Designing a minibinder against a tail assembly protein

The target was a tail assembly protein, or possibly one domain of it: MSVVVIQSNNIIPIDFGQFELQFQISDDNLVKREEHLNAVMDVGDKAKELKDSESLPLVKEVCQKAFDDLFGPEAFEKVYALSGNSAMETASMLLQALNGVIIEYRKRVEASNDSFTKYLK

The starting design was a minibinder of 65 residues: MPSRRPSRSRRIDLLDELFRLVREAFRAIDDPGSPDAEEVAERIIAKLEELLPIKRRIEEEEEEE

Predicted starting complex, target first:
Amino acid sequence: MSVVVIQSNNIIPIDFGQFELQFQISDDNLVKREEHLNAVMDVGDKAKELKDSESLPLVKEVCQKAFDDLFGPEAFEKVYALSGNSAMETASMLLQALNGVIIEYRKRVEASNDSFTKYLK
Amino acid sequence: MPSRRPSRSRRIDLLDELFRLVREAFRAIDDPGSPDAEEVAERIIAKLEELLPIKRRIEEEEEEE
Repeated sequence: MSVVVIQSNNIIPIDFGQFELQFQISDDNLVKREEHLNAVMDVGDKAKELKDSESLPLVKEVCQKAFDDLFGPEAFEKVYALSGNSAMETASMLLQALNGVIIEYRKRVEASNDSFTKYLK
Repeated sequence: MPSRRPSRSRRIDLLDELFRLVREAFRAIDDPGSPDAEEVAERIIAKLEELLPIKRRIEEEEEEE
């Protein structure tokens, strides 16, 4: 007779239709996200000094840092190509992906807490 | 008299809001159980609804360039 240890699913898949990207829930990613968050803020401050002709490349750079931080290397390249090389469409997809990760991660945390609370009642 | 709201200035404001929202989203992912995370998700949805008209305007400007 063996005991089965149930491991929580630590991957949140985000479906872009033609491909799927995966957000991995881990402590290591939290440390890296803090570093990339600071880099994203630095880019935002520089945007206030740019000419209009330079604003779209900056959007592209922010999206690249964010997607690759969330999903790993080459994530931005796939989404940018899917968008038809549109920085603004990619930014829309970034916001949708961030929203999906937040909502799903929160649901998983709440589901875990509900299961534990059910046993204590 | 100077123009009140040129489209280039509005584009820069959109970029600033995008960067701030991305920052807040990353923080919400780091603390998904907090009330702040739910508020950020709601703000993302609201921003997406604002982006569609602005995205079309920017794309039209690129096409004309």

The site was a largely helical surface of the target, with a hydrophobic stretch including Leu58, Val62, Leu95, Leu98 and Ile102, bordered by charged residues such as Arg33, Lys48, Asp52, Glu89 and Arg106. The binder met it with two helices and their connecting loop. All structures and binding changes here were computed by a model, not measured. Each round made substitutions in the best binder so far, the incumbent, and was judged against it.

Round 1 tried F26L/E38Y, and the predicted result was a large setback. The binder's Phe26, in the first helix, had rested against target Arg33, Ala66 and Leu70, while its Glu38, in the second, formed a salt bridge with target Arg106. Leucine is smaller than phenylalanine and tyrosine lacks glutamate's charge, but the variant could not be placed reliably, so its contacts offered no explanation.

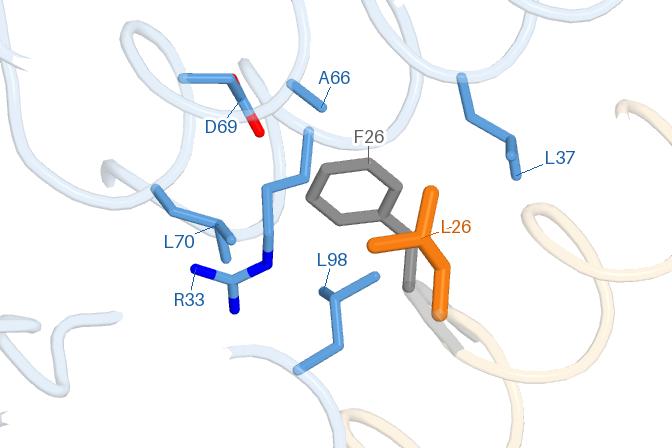
F26L overlaid on the incumbent's pose near target Arg33, Ala66 and Leu70, with the old side chain gray, the new one orange and target residues blue. These views use one predicted model apiece and draw its polar contacts as dashes; only those that persist from model to model count as bonds in the text.

In round 2, with L15H/R23Y/F26Y/I44M, predicted affinity declined sharply. All four binder positions had touched hydrophobic side chains on the target: Leu15 at Val59, Arg23 at Leu37 and Met41, Phe26 at Leu70, and Ile44 at Leu95 and Leu98. Histidine and the added hydroxyls may have been too polar there, though no dependable pose emerged to show it.

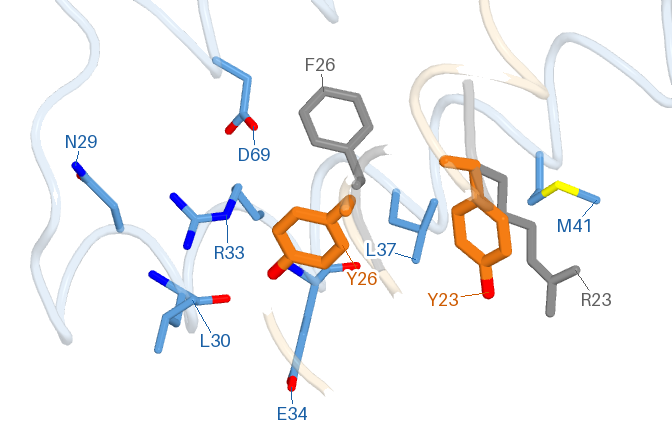
F26Y and R23Y overlaid on the incumbent's pose, near target Arg33, Leu37 and Met41.

Carrying A28M/E38Y in round 3, the binder was predicted to be greatly impaired. Its small Ala28 had lain against target Ile102, where methionine would need more room, and the salt bridge to target Arg106 was again removed. The binding mode became uncertain, and the two effects could not be separated.

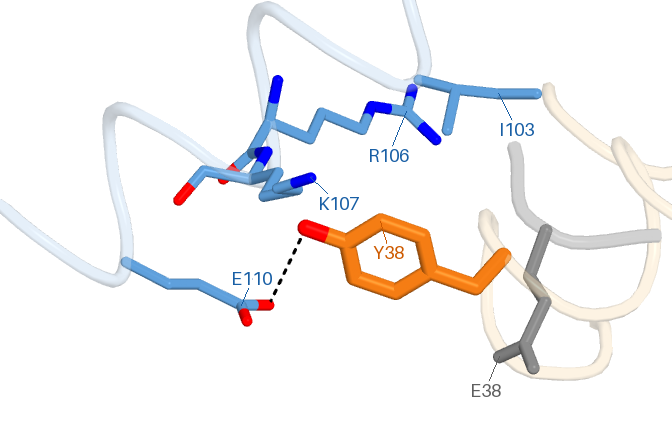
E38Y beside target Ile103, Arg106, Lys107 and Glu110.

Round 4 set R8I/I29Y/D30T/A41I against the incumbent, which kept a wide predicted advantage. The binder's Ile29 had nestled among target Phe23, Val101 and Ile102, and its Asp30 had paired with target Arg33. Arg8 had touched target Asp52, while Ala41 only grazed the target. Two charges were removed and two side chains enlarged, leaving several suspects and no trustworthy pose.

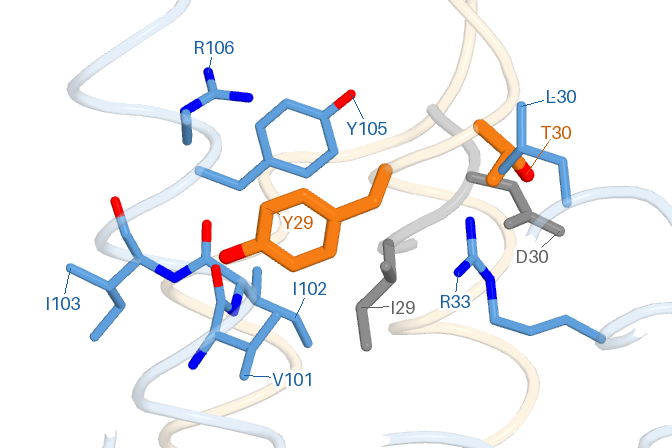
I29Y and D30T overlaid on the incumbent's pose, near target Arg33, Val101 and Ile102.

Round 5, A28V/E38W, was a setback in the prediction. It again added bulk opposite target Ile102 and replaced the acidic partner of target Arg106 with an aromatic ring. The decline was smaller than in round 3, but the complex remained too uncertain to say why.

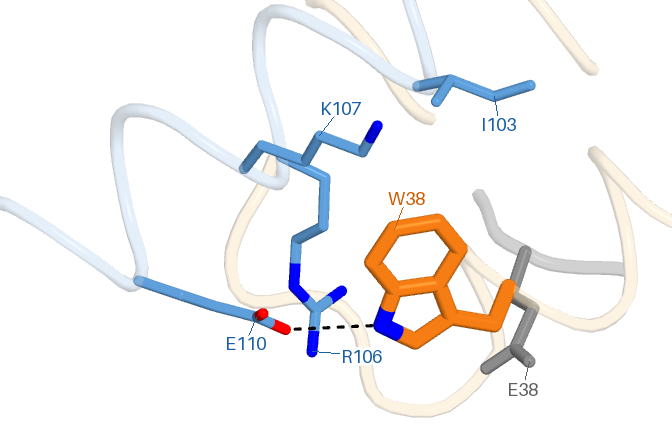
E38W beside target Ile103, Arg106, Lys107 and Glu110.

For F19Y/A37I in round 6, computed affinity fell steeply. The binder's Phe19 had filled a nonpolar hollow formed by target Val43, Gly44, Ala47, Leu58 and Val62, whereas Ala37 merely brushed target Ile102 and Arg106. Burying a hydroxyl without a hydrogen-bond partner is costly, which made Tyr19 a plausible culprit, although no clear pose supported this.

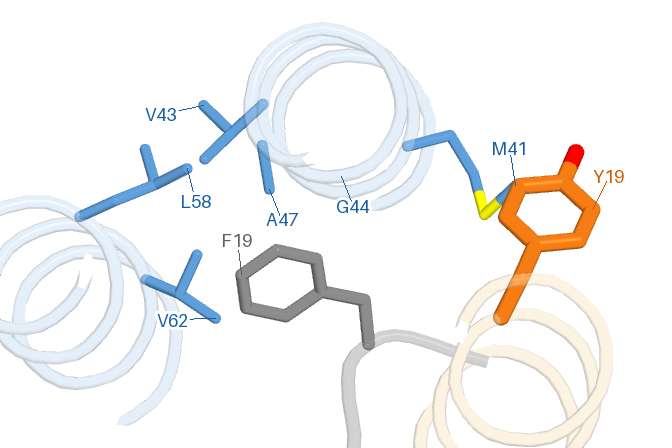
F19Y overlaid on the incumbent's pose, among target Val43, Gly44, Ala47, Leu58 and Val62.

With R23Y/A25V in round 7, the binder was expected to bind far less well. Arg23 had lain along target Leu37 and Met41, and Ala25 against target Leu98. A rigid ring and a branched side chain may have crowded these close contacts, but the model found no convincing placement.

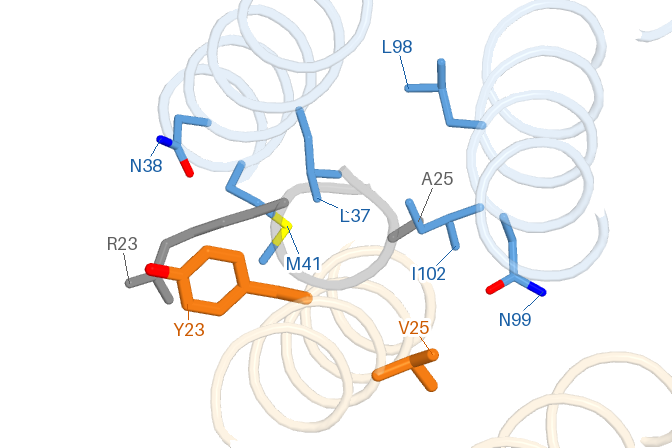
R23Y and A25V with target Leu37, Met41, Leu98 and Ile102.

Round 8 compared D16Q/V22I with the incumbent, and the predicted advantage went to the variant. The binder's Asp16 had formed a salt bridge with target Lys48; Gln16 instead hydrogen-bonded to the target backbone at Gly44 and Asp45. Val22 had touched target Leu98, and the longer Ile22 reached Leu94. The binder's Ile12 also met target Lys48, although Phe19 and Arg23 lost some packing. Either the backbone bonding or the extra hydrophobic reach could have helped. Both substitutions were carried forward.

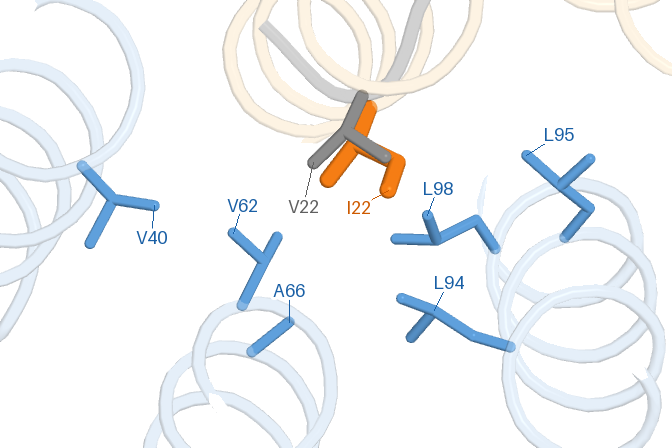
V22I among target Val62, Leu94, Leu95 and Leu98.

Round 9 brought I22D/S34Q/A37F/I44F and a predicted setback. The binder shifted on the target, and Asp22, in place of the isoleucine at target Leu94, paired with target Arg33 and bonded to the backbone of Asn99. The loop's hydrogen bond from Ser34 to target Arg106 disappeared. Phe37 packed against target Ile102 and Arg106, and Phe44 kept the isoleucine's partners, Leu95 and Asn99. A charge facing a hydrophobic patch may have driven the shift, and the new contacts apparently did not compensate.

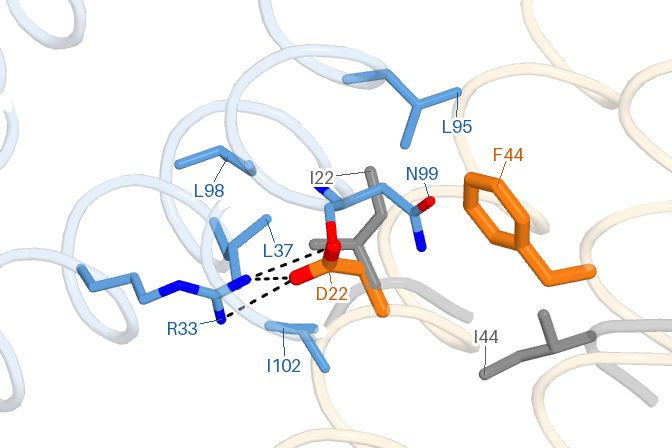
I22D and I44F, with the old binder overlaid on the new pose, near target Arg33, Leu95, Asn99 and Ile102.

For I12A/R20K/L21N/A28D in round 10, predicted affinity dropped greatly. The binder's Ile12 had touched target Ala47 and Lys48, while Arg20 had no stable partner. Leu21 and Ala28 had faced target Leu95 and Ile102, surfaces that offer little to an amide or a carboxylate. That mismatch was a reasonable guess, since the variant had no reliable pose.

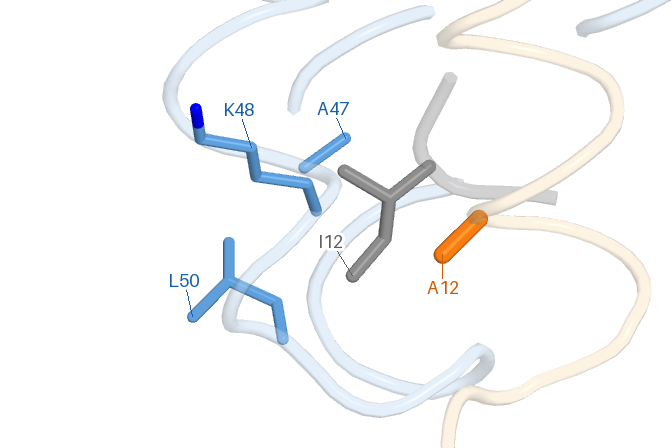
I12A near target Ala47, Lys48 and Leu50.

Carrying L15M/L21F/I44V/L51F in round 11, the binder was much weaker in the model. Leu15 had touched target Ser55, while Leu21, Ile44 and, faintly, Leu51 surrounded target Leu95. Every replacement was hydrophobic, yet the pose became uncertain, suggesting that shape mattered as well as nonpolar character.

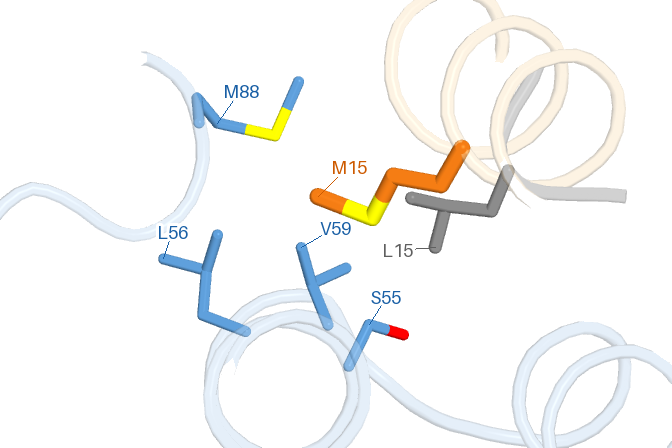
L15M near target Ser55, Leu56, Val59 and Met88.

Round 12 put I12K/K55M against the incumbent, and the variant won by a large predicted margin. Lys12 only skimmed target Lys48, Leu50 and Asp52, where isoleucine had packed against Ala47 and Lys48. In the second helix, Met55 exchanged the lysine's salt bridge with target Glu89 for packing against Met88. Elsewhere, the binder's Arg23 and Arg27 met target Leu37 and its Ile29 met Tyr105, while Arg8, Arg11 and Gln16 lost polar bonds. Lysine may have suited the polar rim and methionine its nonpolar neighbor, but neither was tested alone. This variant became the incumbent.

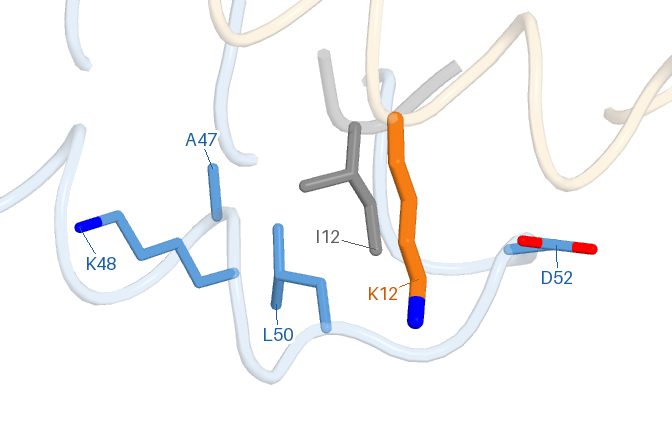
I12K near target Ala47, Lys48, Leu50 and Asp52.

Round 13, Q16R/I29L/V40F/L48P, amounted to a large predicted setback. Arg16 lost the glutamine's faint contact with target Lys48. Leu29 kept target Val101 and Ile102 and gained Arg33, but let go of Phe23 and Tyr105, while Phe40 packed against Ile102. Pro48 retained only target Gln96, losing Ser92 and Leu95. Proline disrupts helices, which might also explain why the binder's Glu62, farther along, lost target Ser55 and Leu56.

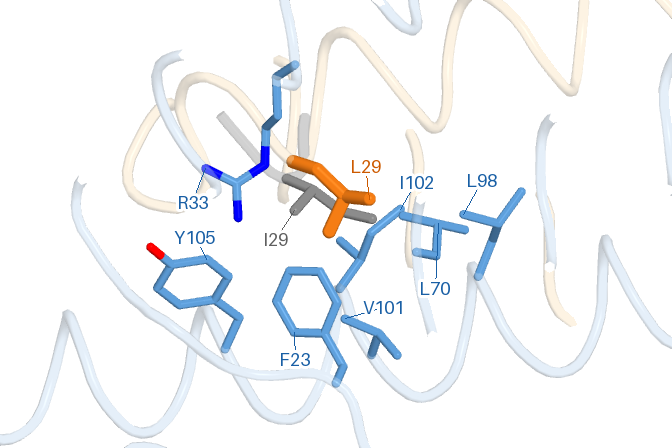
I29L among target Phe23, Arg33, Val101, Ile102 and Tyr105.

With F19H/D30E/A37Q/E38D in round 14, modelled affinity declined heavily. Histidine replaced Phe19 in the target's nonpolar hollow, and glutamine replaced the barely engaged Ala37. The acidic partners of target Arg33 and Arg106 kept their charges but changed length. No firm pose was available, though the result agreed with round 6 in suggesting that the hollow disfavored polar rings.

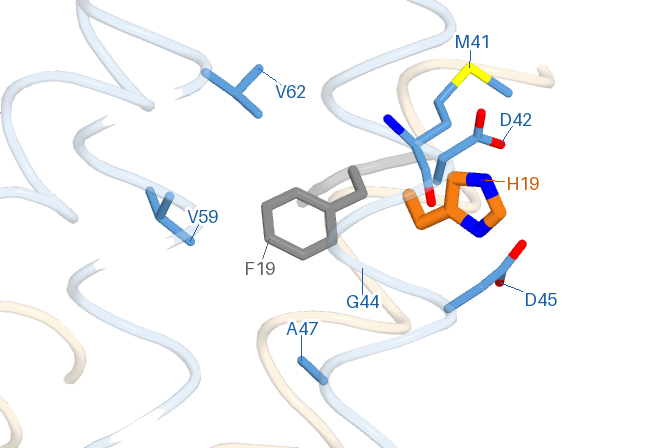
F19H near target Gly44, Ala47, Val59 and Val62.

Bearing S34I/L52A in round 15, the binder was severely impaired in the prediction. Ser34 had made a backbone hydrogen bond with target Arg106, which Ile34 only brushed, and Ala52 lost the leucine's light contacts with target Glu89 and Ser92. The binder also lost packing at target Leu37 and Tyr105, while gaining some at Leu95 and Leu98. A branched side chain may have altered the loop's shape and loosened this end of the interface.

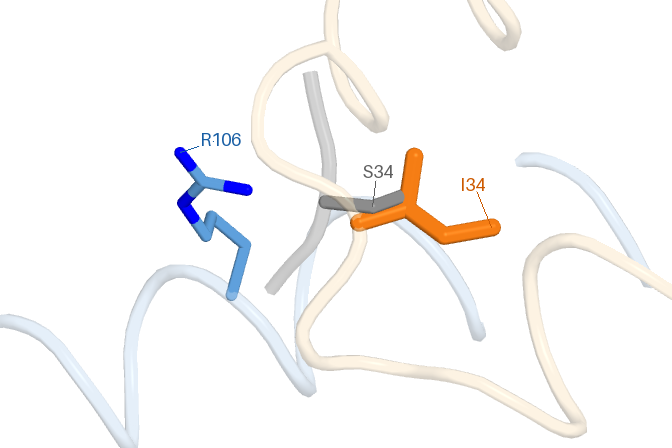
S34I beside target Arg106.

Round 16 matched R23A/F26L/E38Y/E60R against the incumbent, with the predicted advantage going to the variant. Ala23 only grazed target Leu37 and Met41, where arginine had packed. Leu26 kept target Leu70 and Leu98 but gave up His36 and Ala66. Tyr38 traded the salt bridge for broad packing against target Ile103, Arg106, Lys107 and Glu110, with a hydrogen bond to Glu110. Position 60 had no stable contact before or after. The binder's Phe19 and Ile22 gained target Val43 and Leu95, though Ile29, Ala41 and Ile44 each lost a contact. All four substitutions were kept.

F26L/E38Y had fared very poorly in round 1, so the pair's effect evidently depended on the rest of the binder. The substitutions accepted since then, or the smaller residue at position 23, may have let the helices settle so that tyrosine could use its larger surface.

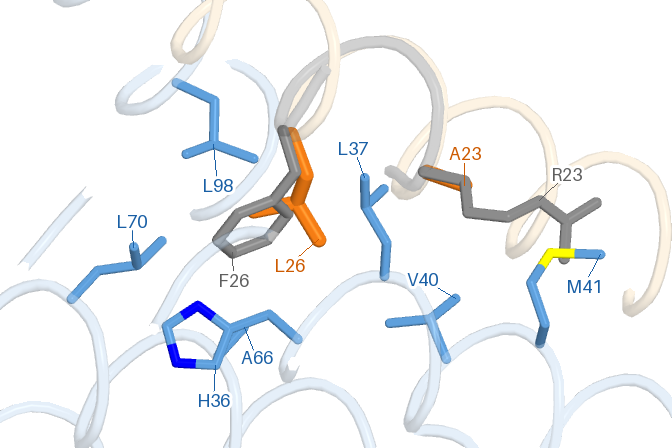
F26L and R23A near target Leu37, Met41, Leu70 and Leu98.

Round 17 introduced R8Q/E59Y, a setback for predicted binding. Gln8 scarcely reached target Asp52, against which arginine had packed. The binder's Glu59 had hydrogen-bonded to target Ser86 and the backbone of Ala87; Tyr59 packed against Ser55, Leu56 and Met88 but made neither bond. Losing those bonds, or the positive charge near Asp52, probably outweighed the new packing.

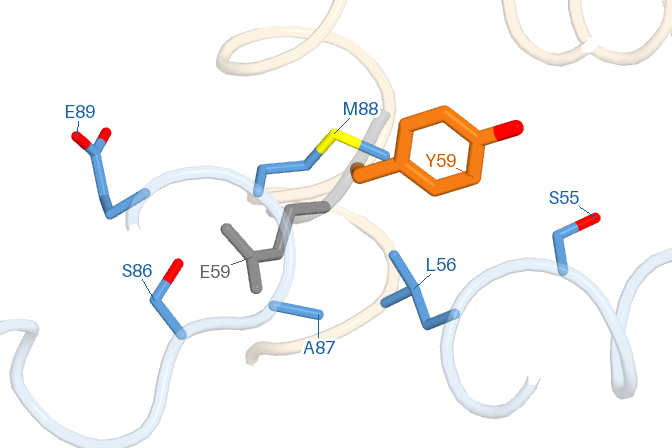
E59Y near target Ser55, Leu56, Ser86, Ala87 and Met88.

The best design overall was the round 16 variant, carrying I12K/D16Q/V22I/R23A/F26L/E38Y/K55M/E60R. It was predicted to bind far better than the start, with a confidently modelled interface: MPSRRPSRSRRKDLLQELFRLIAEALRAIDDPGSPDAYEVAERIIAKLEELLPIMRRIEREEEEE

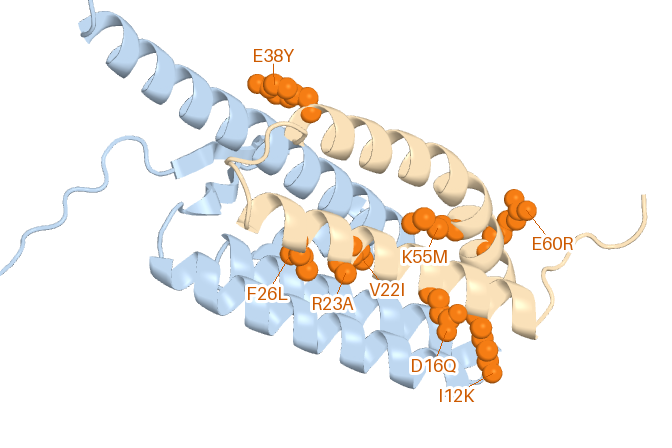
The final complex, with the target pale blue, the binder pale orange and side chains that differ from the start as orange spheres.

For this target, the predictions favored a closely fitted hydrophobic core on the binder's first helix: Phe19 in the hollow by target Val43, Leu58 and Val62, Leu21 and Ile22 at Leu95 and Leu94, Leu26 at Leu70 and Leu98, and Ile29 by Phe23, Val101 and Ile102. Small alanines at binder positions 25 and 28 suited the close approach to target Leu98 and Ile102. On the second helix, Leu48 covered target Leu95 and Met55 met Met88.

Around that core, the predictions favored Asp30 opposite target Arg33, Arg8 near Asp52, Glu59 bonded to Ser86 and Ala87, and a loop whose backbone reached Arg106. Tyr38 spanned target Ile103 to Glu110, but was favored only in the later binder. The changes to avoid appeared to be polar groups in the core, extra bulk at the alanine contacts, proline within a helix and replacement of the loop's Ser34. Because substitutions always came in groups, these preferences remained inferences about the individual positions.